Shaping a minibinder for the putative ribosomal protein YlxQ

The binding site on YlxQ, a putative ribosomal protein from Erysipelotrichales, poses a mixed chemical problem. Its helices and loops present leucine, phenylalanine and alanine among asparagines and charged residues, most of them basic. A binder must cover the nonpolar surface while leaving the polar groups with partners or access to water.

Target sequence: MSNFLNTLGLASRARKIVTGETLINKIRSNEVHFVIIATDASDNTKKKLTDKCTSYNVDYIITSNIDELSKAVGKNNRVALGIQDAGFAKNLKEKIGG

Starting minibinder, 74 residues: QNYKNLSADESSDFFNVFDQLDSTIVDDIYRQLDELEEPMTVATLITTIIEILRTKYPDAYKTFMEILERRRNQ

The predicted pose of the binder on its target:
């Protein structure tokens, strides 16, 4: 988990993370390679995001929690993160897929 | 080395080698990156990290580049 969160920190510093109200639009426009959804996001949020990811063929995972994801990217109250770079997405998937 | 056009595989290899750095070096790199106000590409991020290692952590730099080159040659 710590290597996963460190890589998120790098992605954030490279401005390759989308979050908040634009996330769904970026999923629809094929600009997101991987979506990370906090385990403690609401059921409604989880359903909306997983349905969108499935509809647009974007890989996702439900993992970590809001606090850890938010701290990794230097933000508050981030229930989900979209990864806008293929290299970061590939690396994050490898680290979490265990 | 010049990282202008990195594939997803090449940048992922960089991040895997980055994970092997000592945590105190990683913390310092993050602090320096946070001081930069402008957006950066992944290529610029990688170049900046390599330059910090080369100038401030030359022993870590040598090990880092050896591991990275070995991964490319397999």
């Amino acid at each position: 988990m710590s290597n996963f969160l460190n890589t998120l920190g790098l992605a954030s510093r490279a401005r390759k993370i989308v979050t908040g109200e634009t996330l769904i639009n970026k999923i629809r426009s094929n600009e997101v390679h991987f979506v990370i959804i906090a385990t403690d996001a609401s059921d409604n949020t989880k359903k909306k995001l997983t349905d969108k990811c499935t509809s647009y063929n974007v890989d996702y995972i439900i993992t970590s929690n809001i606090d850890e994801l938010s701290k990794a990217v230097g933000k508050n109250n981030r229930v989900a993160l979209g990864i806008q770079d293929a290299g970061f997405a590939k690396n994050l998937k490898e680290k979490i897929g265990g | 080395q010049n990282y202008k056009n990195l594939s997803a595989d090449e940048s992922s290899d960089f991040f895997n080698v980055f994970d092997q750095l000592d945590s105190t070096i990683v913390d310092d790199i993050y602090r320096q990156l946070d001081e930069l106000e402008e957006p950066m590409t992944v290529a610029t991020l990688i170049t900046t990290i390599i330059e910090i290692l080369r100038t401030k952590y030359p022993d870590a730099y040598k090990t880092f580049m050896e591991i990275l080159e070995r991964r490319r040659n397999q």

All structures and changes in binding described here come from computation, not experiment. Each step makes substitutions in the template, the best design so far, and is judged against it.

At the start, the binder's first helix runs along target residues A86, F88, K90 and N91 and reaches L10. Its second helix meets the target's N6, L10 and R13, while the following loop and third helix cover the stretch from A14 to K16.

Step 1. L33→M leaves predicted affinity about the same. In the second helix, either side chain rests against target R13. The binder shifts, gaining a hydrogen bond from its N16 to target N3 but losing the salt bridge from its D9 to target K90, among other changes that may offset one another. The template keeps leucine.

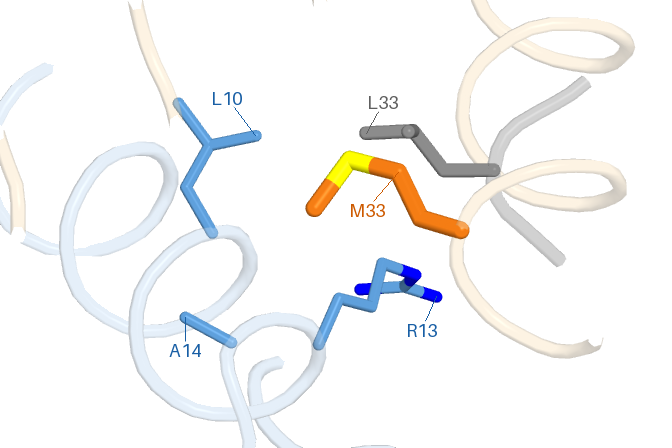
L33→M near target L10, R13 and A14, with the old side chain in gray, the new one in orange and target residues in blue. Each close-up shows one of several predicted models, with close polar atoms joined by dashes; the text counts only contacts that most of the models share.

Step 2. With D9→E, predicted binding is essentially unchanged. This first-helix aspartate forms a salt bridge with target K90, whereas the longer glutamate simply lies against the lysine. The exact geometry of the pair appears to matter little, and D9 stays.

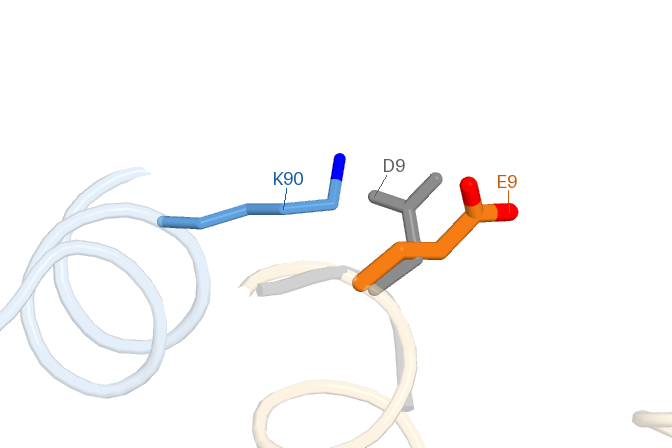
D9→E beside target K90.

Step 3. A8→P and V26→Q together bring a large predicted gain. Proline touches target A86 as alanine does, and Q26 in the second helix grazes target N6, where valine has no lasting contact. Binder F15 loses touch with target N91, and binder Y30 loses its hydrogen bond to the target's N6 backbone. Proline may steady the beginning of the first helix, but the contacts do not explain so large an effect, and neither substitution is tested alone. Both enter the template.

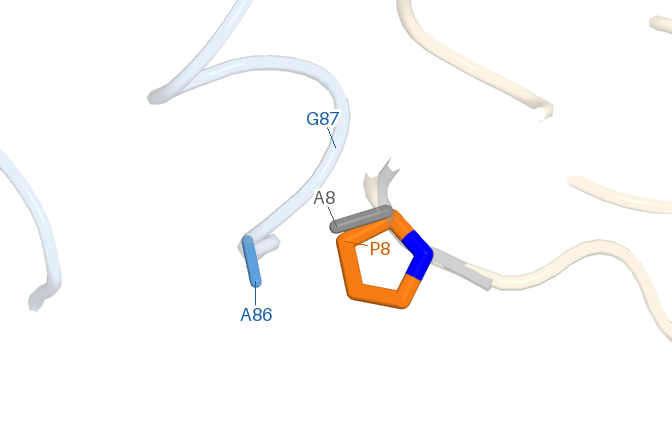
A8→P beside target A86 and G87.

Step 4. Combining D9→N with L33→F lowers predicted affinity. Neutral asparagine stays against target K90 but cannot form the salt bridge, while phenylalanine reaches target L10 as well as R13. The lost charge or the added bulk could be responsible, and neither substitution is kept.

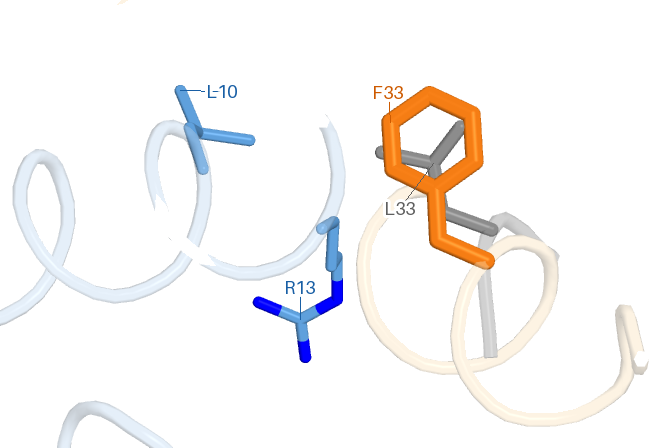
L33→F with target L10 and R13.

Step 5. S11→W and P39→D make predicted binding much weaker. In the template, S11 in the first helix just brushes target G87, and P39 in the loop leans on target R15. The variant cannot be placed reliably on the target, so there are no new contacts to explain the loss. The template stands.

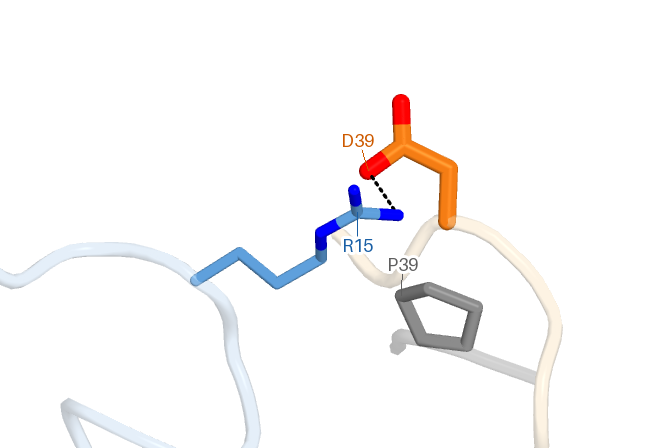
P39→D near target R15.

Step 6. F15→L makes predicted binding stronger. From the first helix, phenylalanine contacts target L10 and F88, whereas leucine contacts F88 and N91. A smaller, branched side chain may fit better against this target helix while still shielding its aromatic ring. L15 is carried forward.

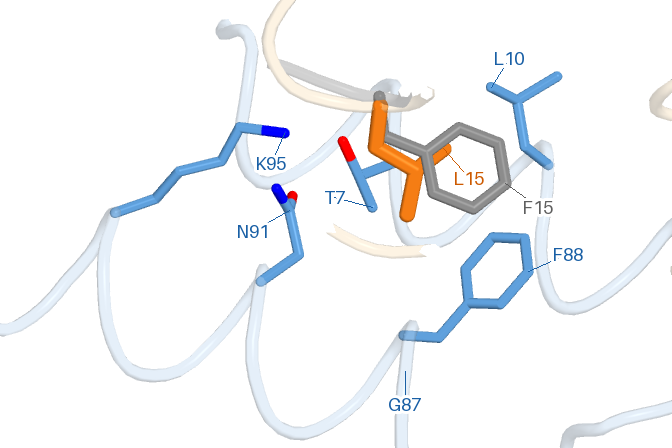
F15→L among target T7, L10, G87, F88, N91 and K95.

Step 7. With T41→N and V42→R, predicted affinity decreases. Loop position 41 only skims target A14 in either form. In the third helix, arginine retains the contact with target F88 and adds a salt bridge to D85, but gives up valine's contact with K16. A positive charge near that lysine may cost more than the new pairing returns, although the loop substitution could also contribute. Both are dropped.

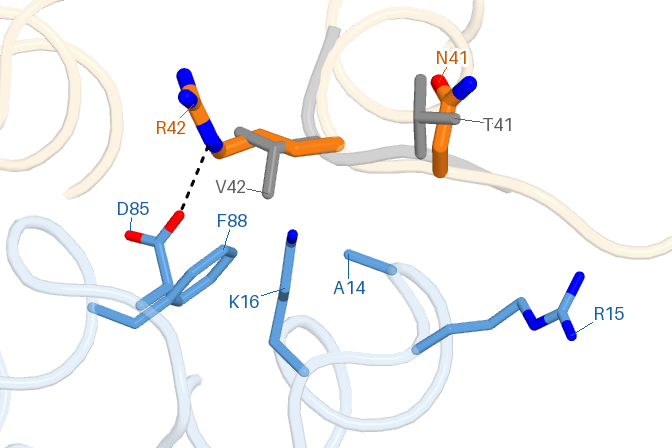
V42→R and T41→N with target A14, R15, K16, D85 and F88.

Step 8. Y30→L produces no clear predicted gain or loss. Leucine in the second helix covers target N6 and L10 as tyrosine does, suggesting that the ring is dispensable. Binder S11 settles against target G87 and binder Q26 hydrogen-bonds to target N6, without evident benefit. The template retains Y30.

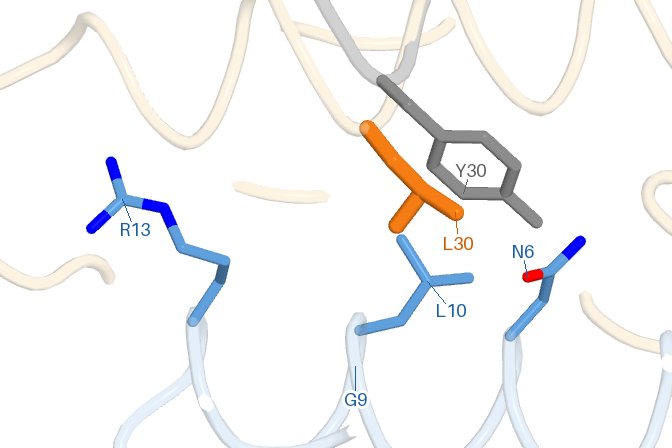
Y30→L with target N6, G9, L10 and R13.

Step 9. S11→L and L45→V increase predicted affinity. Where serine scarcely reaches target G87, leucine lies across G87 and F88. In the third helix, the shorter valine keeps target A14 but lets go of L10, and binder P39 parts from target R15. Added nonpolar burial at position 11 is a plausible cause, though the two effects cannot be separated. Both substitutions join the template.

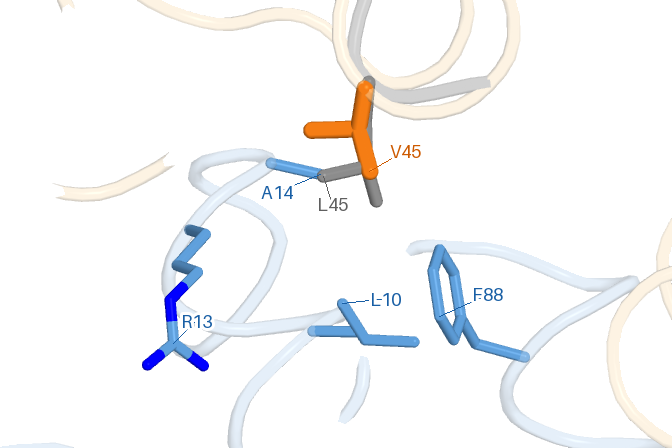
L45→V with target L10, R13, A14 and F88.

Step 10. S12→V paired with V45→A gives a large predicted loss. Serine in the first helix hydrogen-bonds to target N91 and E94, while valine sits against G87, K90 and N91 without those bonds. Alanine at 45 hardly reaches target A14, and binder I49 takes up contact with target L10 as binder F18 loses it. Unpartnered polar groups, thinner packing or both may be to blame. The template is unchanged.

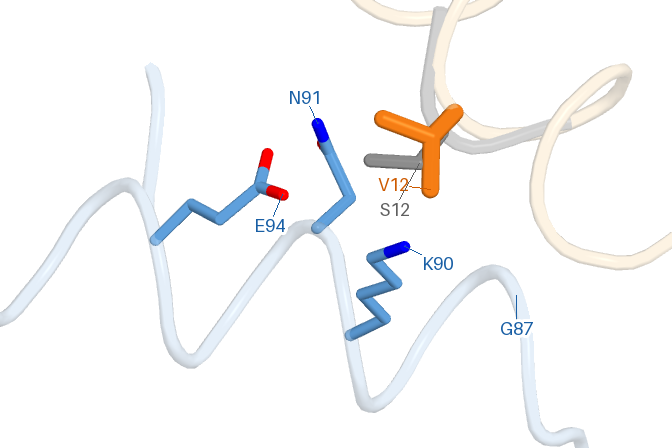
S12→V with target G87, K90, N91 and E94.

Step 11. After L36→I, predicted affinity is much as before. Neither isomer makes a persistent target contact from this loop position. Binder P39 regains its contact with target R15 to no apparent advantage, and L36 remains.

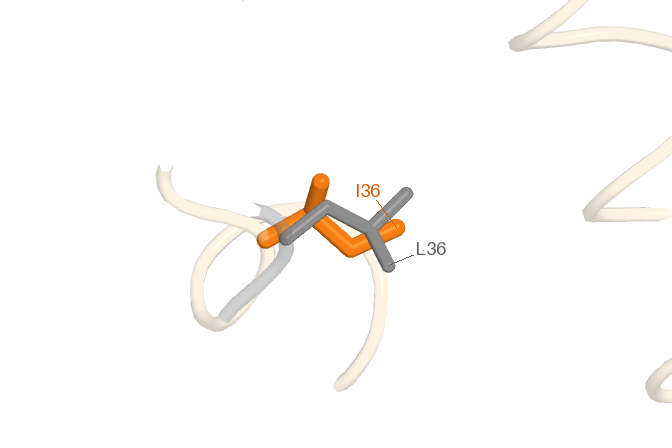
L36→I, with no target residue near enough to show.

Step 12. S23→Q has little effect on predicted binding. Serine in the second helix has no regular partner on the target, and the longer glutamine only brushes target N6, probably too lightly to matter. The template keeps serine.

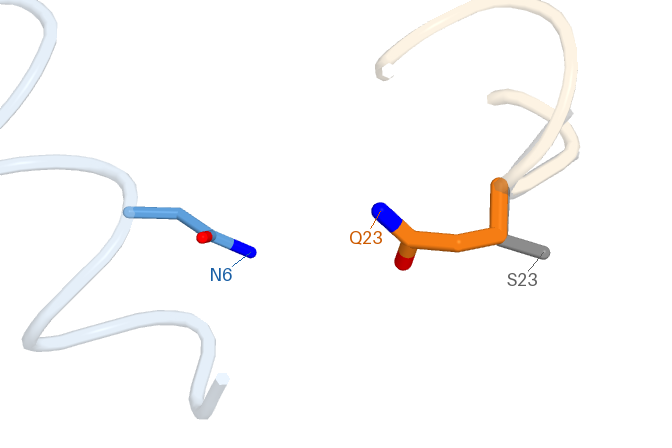
S23→Q near target N6.

Step 13. With L11→Y and T41→D, predicted affinity is far lower. Tyrosine meets target G87 and F88 just as leucine does, and aspartate, like threonine, grazes target A14, so the contacts offer no clear explanation. The ring may be too bulky, or the new charge may unsettle the loop. Neither substitution is adopted.

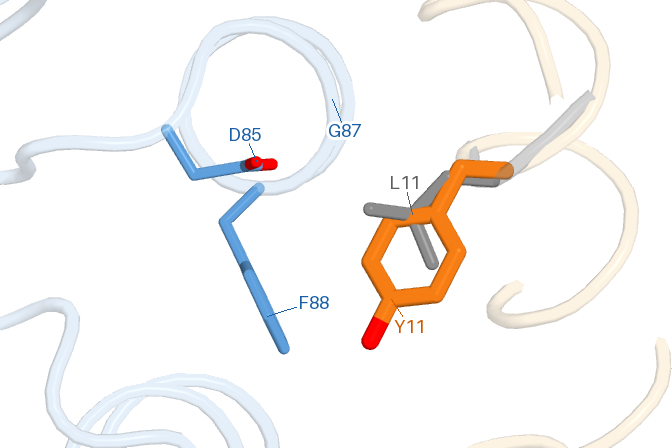
L11→Y with target D85, G87 and F88.

Step 14. Y30→L, now made in the template carrying L11 and V45, leaves predicted binding about level. Leucine keeps tyrosine's contacts with target N6, L10 and R13, adding G9 and a backbone hydrogen bond to R13. Binder Q26 also bonds to target N6, and binder I49 reaches target L10. Extra contacts need not mean higher predicted affinity, and Y30 stays.

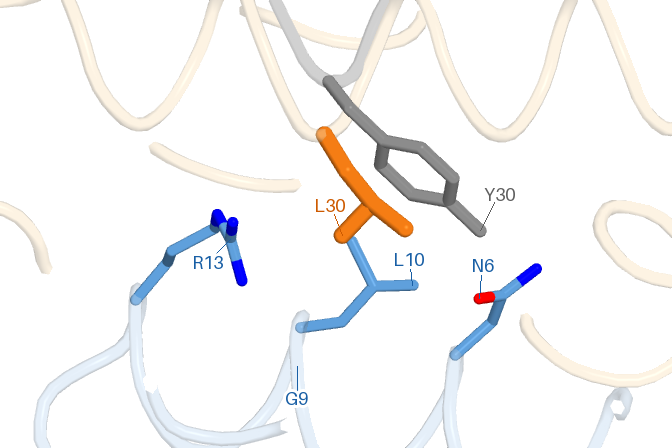
Y30→L beside target N6, G9, L10 and R13.

Step 15. S12→N and D19→P weaken predicted binding sharply. Asparagine still hydrogen-bonds to target N91 and E94, but the backbone bond to N91 disappears. Proline touches target N6 in place of aspartate's contact with N3 and salt bridge with K95. The binder shifts, separating its P8 and D9 from target A86 and K90. Proline lacks an amide hydrogen and may distort this late part of the first helix, though the larger residue at 12 could also contribute. Both are discarded.

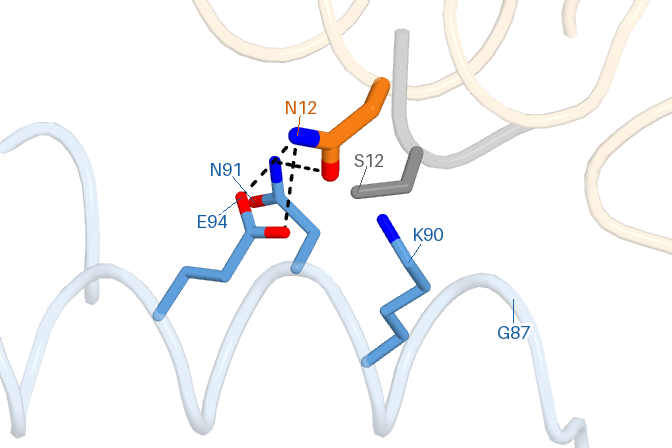
S12→N with target G87, K90, N91 and E94.

Step 16. Together, S23→Q and Y30→L leave predicted affinity roughly where it is, as each does alone. Glutamine gains faint contact with target S2, N3 and N6, while leucine keeps N6 and L10 and exchanges R13 for G9. Target R13 loses its salt bridge with binder D34 but gains backbone hydrogen bonds with binder L36 and E38, perhaps an even trade. The template stands.

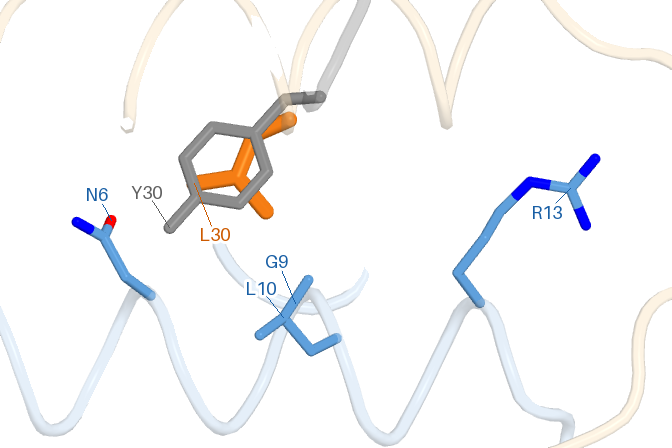
Y30→L near target N6, G9, L10 and R13.

Step 17. N16→S with Y30→L makes no appreciable difference to predicted binding. Serine preserves asparagine's hydrogen bond from the first helix to target N91, and leucine again covers target N6, G9 and L10. Binder Q26 gains hydrogen bonds to target N3 and N6, possibly balancing one lost between binder S12 and target N91. Neither substitution is kept.

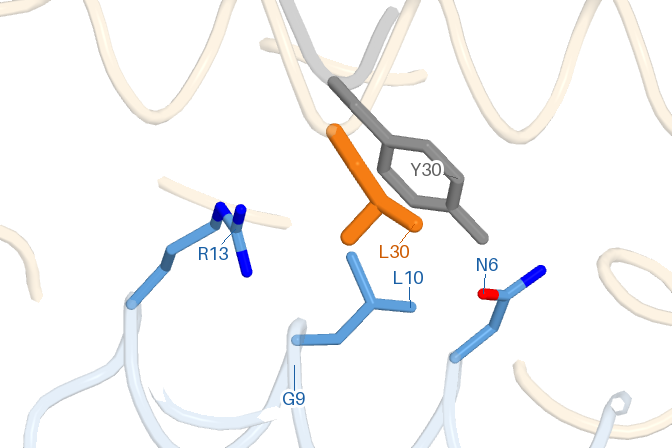
Y30→L alongside target N6, G9, L10 and R13.

Step 18. L11→W and L15→Y cause a large predicted loss. The template's leucines lie a helical turn apart, covering target G87, F88 and N91. No trustworthy arrangement emerges for the variant, so crowding by the larger rings is only a conjecture. Both leucines remain.

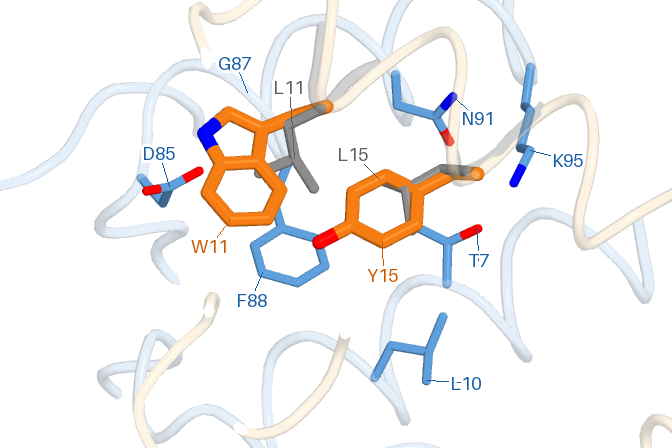
L15→Y and L11→W with target T7, L10, D85, G87, F88, N91 and K95.

The best design is the template from step 9, which carries A8→P, S11→L, F15→L, V26→Q and L45→V. Its predicted binding is much stronger than that of the starting design, and its interface is modelled with confidence.

Final sequence: QNYKNLSPDELSDFLNVFDQLDSTIQDDIYRQLDELEEPMTVATVITTIIEILRTKYPDAYKTFMEILERRRNQ

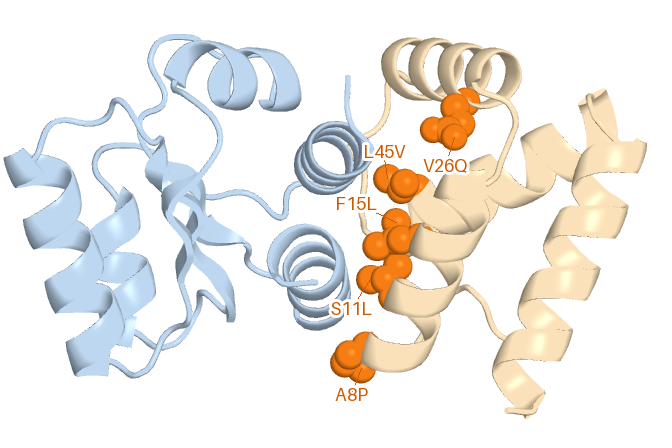
The final complex, with the target in pale blue, the binder in pale orange and side chains that differ from the start as orange spheres.

For this target, the predictions favor a first helix that combines medium-sized aliphatic side chains with polar partners. Leucines at binder positions 11 and 15 cover target F88, a small serine at 12 hydrogen-bonds to target N91 and E94, and asparagine or serine at 16 also bonds to N91. Acidic residues at binder positions 9 and 19 face target K90 and K95. Binder P8 and Q26 are favored as a pair, as are L11 and V45.

Across the rest of the site, the favored design places nonpolar groups at binder positions 18, 30, 33, 40, 42 and 45 against target L10, R13, A14, K16 and F88. Position 30 accepts tyrosine or leucine, and 33 accepts leucine or methionine. The predictions argue against aromatic rings at 11 and 15. They also counsel caution over replacing S12, removing the charge at 9, or introducing proline at 19, phenylalanine at 33, aspartate at 39 or 41, arginine at 42 or alanine at 45. Apart from the preference for leucine over phenylalanine at 15, these warnings all rest on paired substitutions.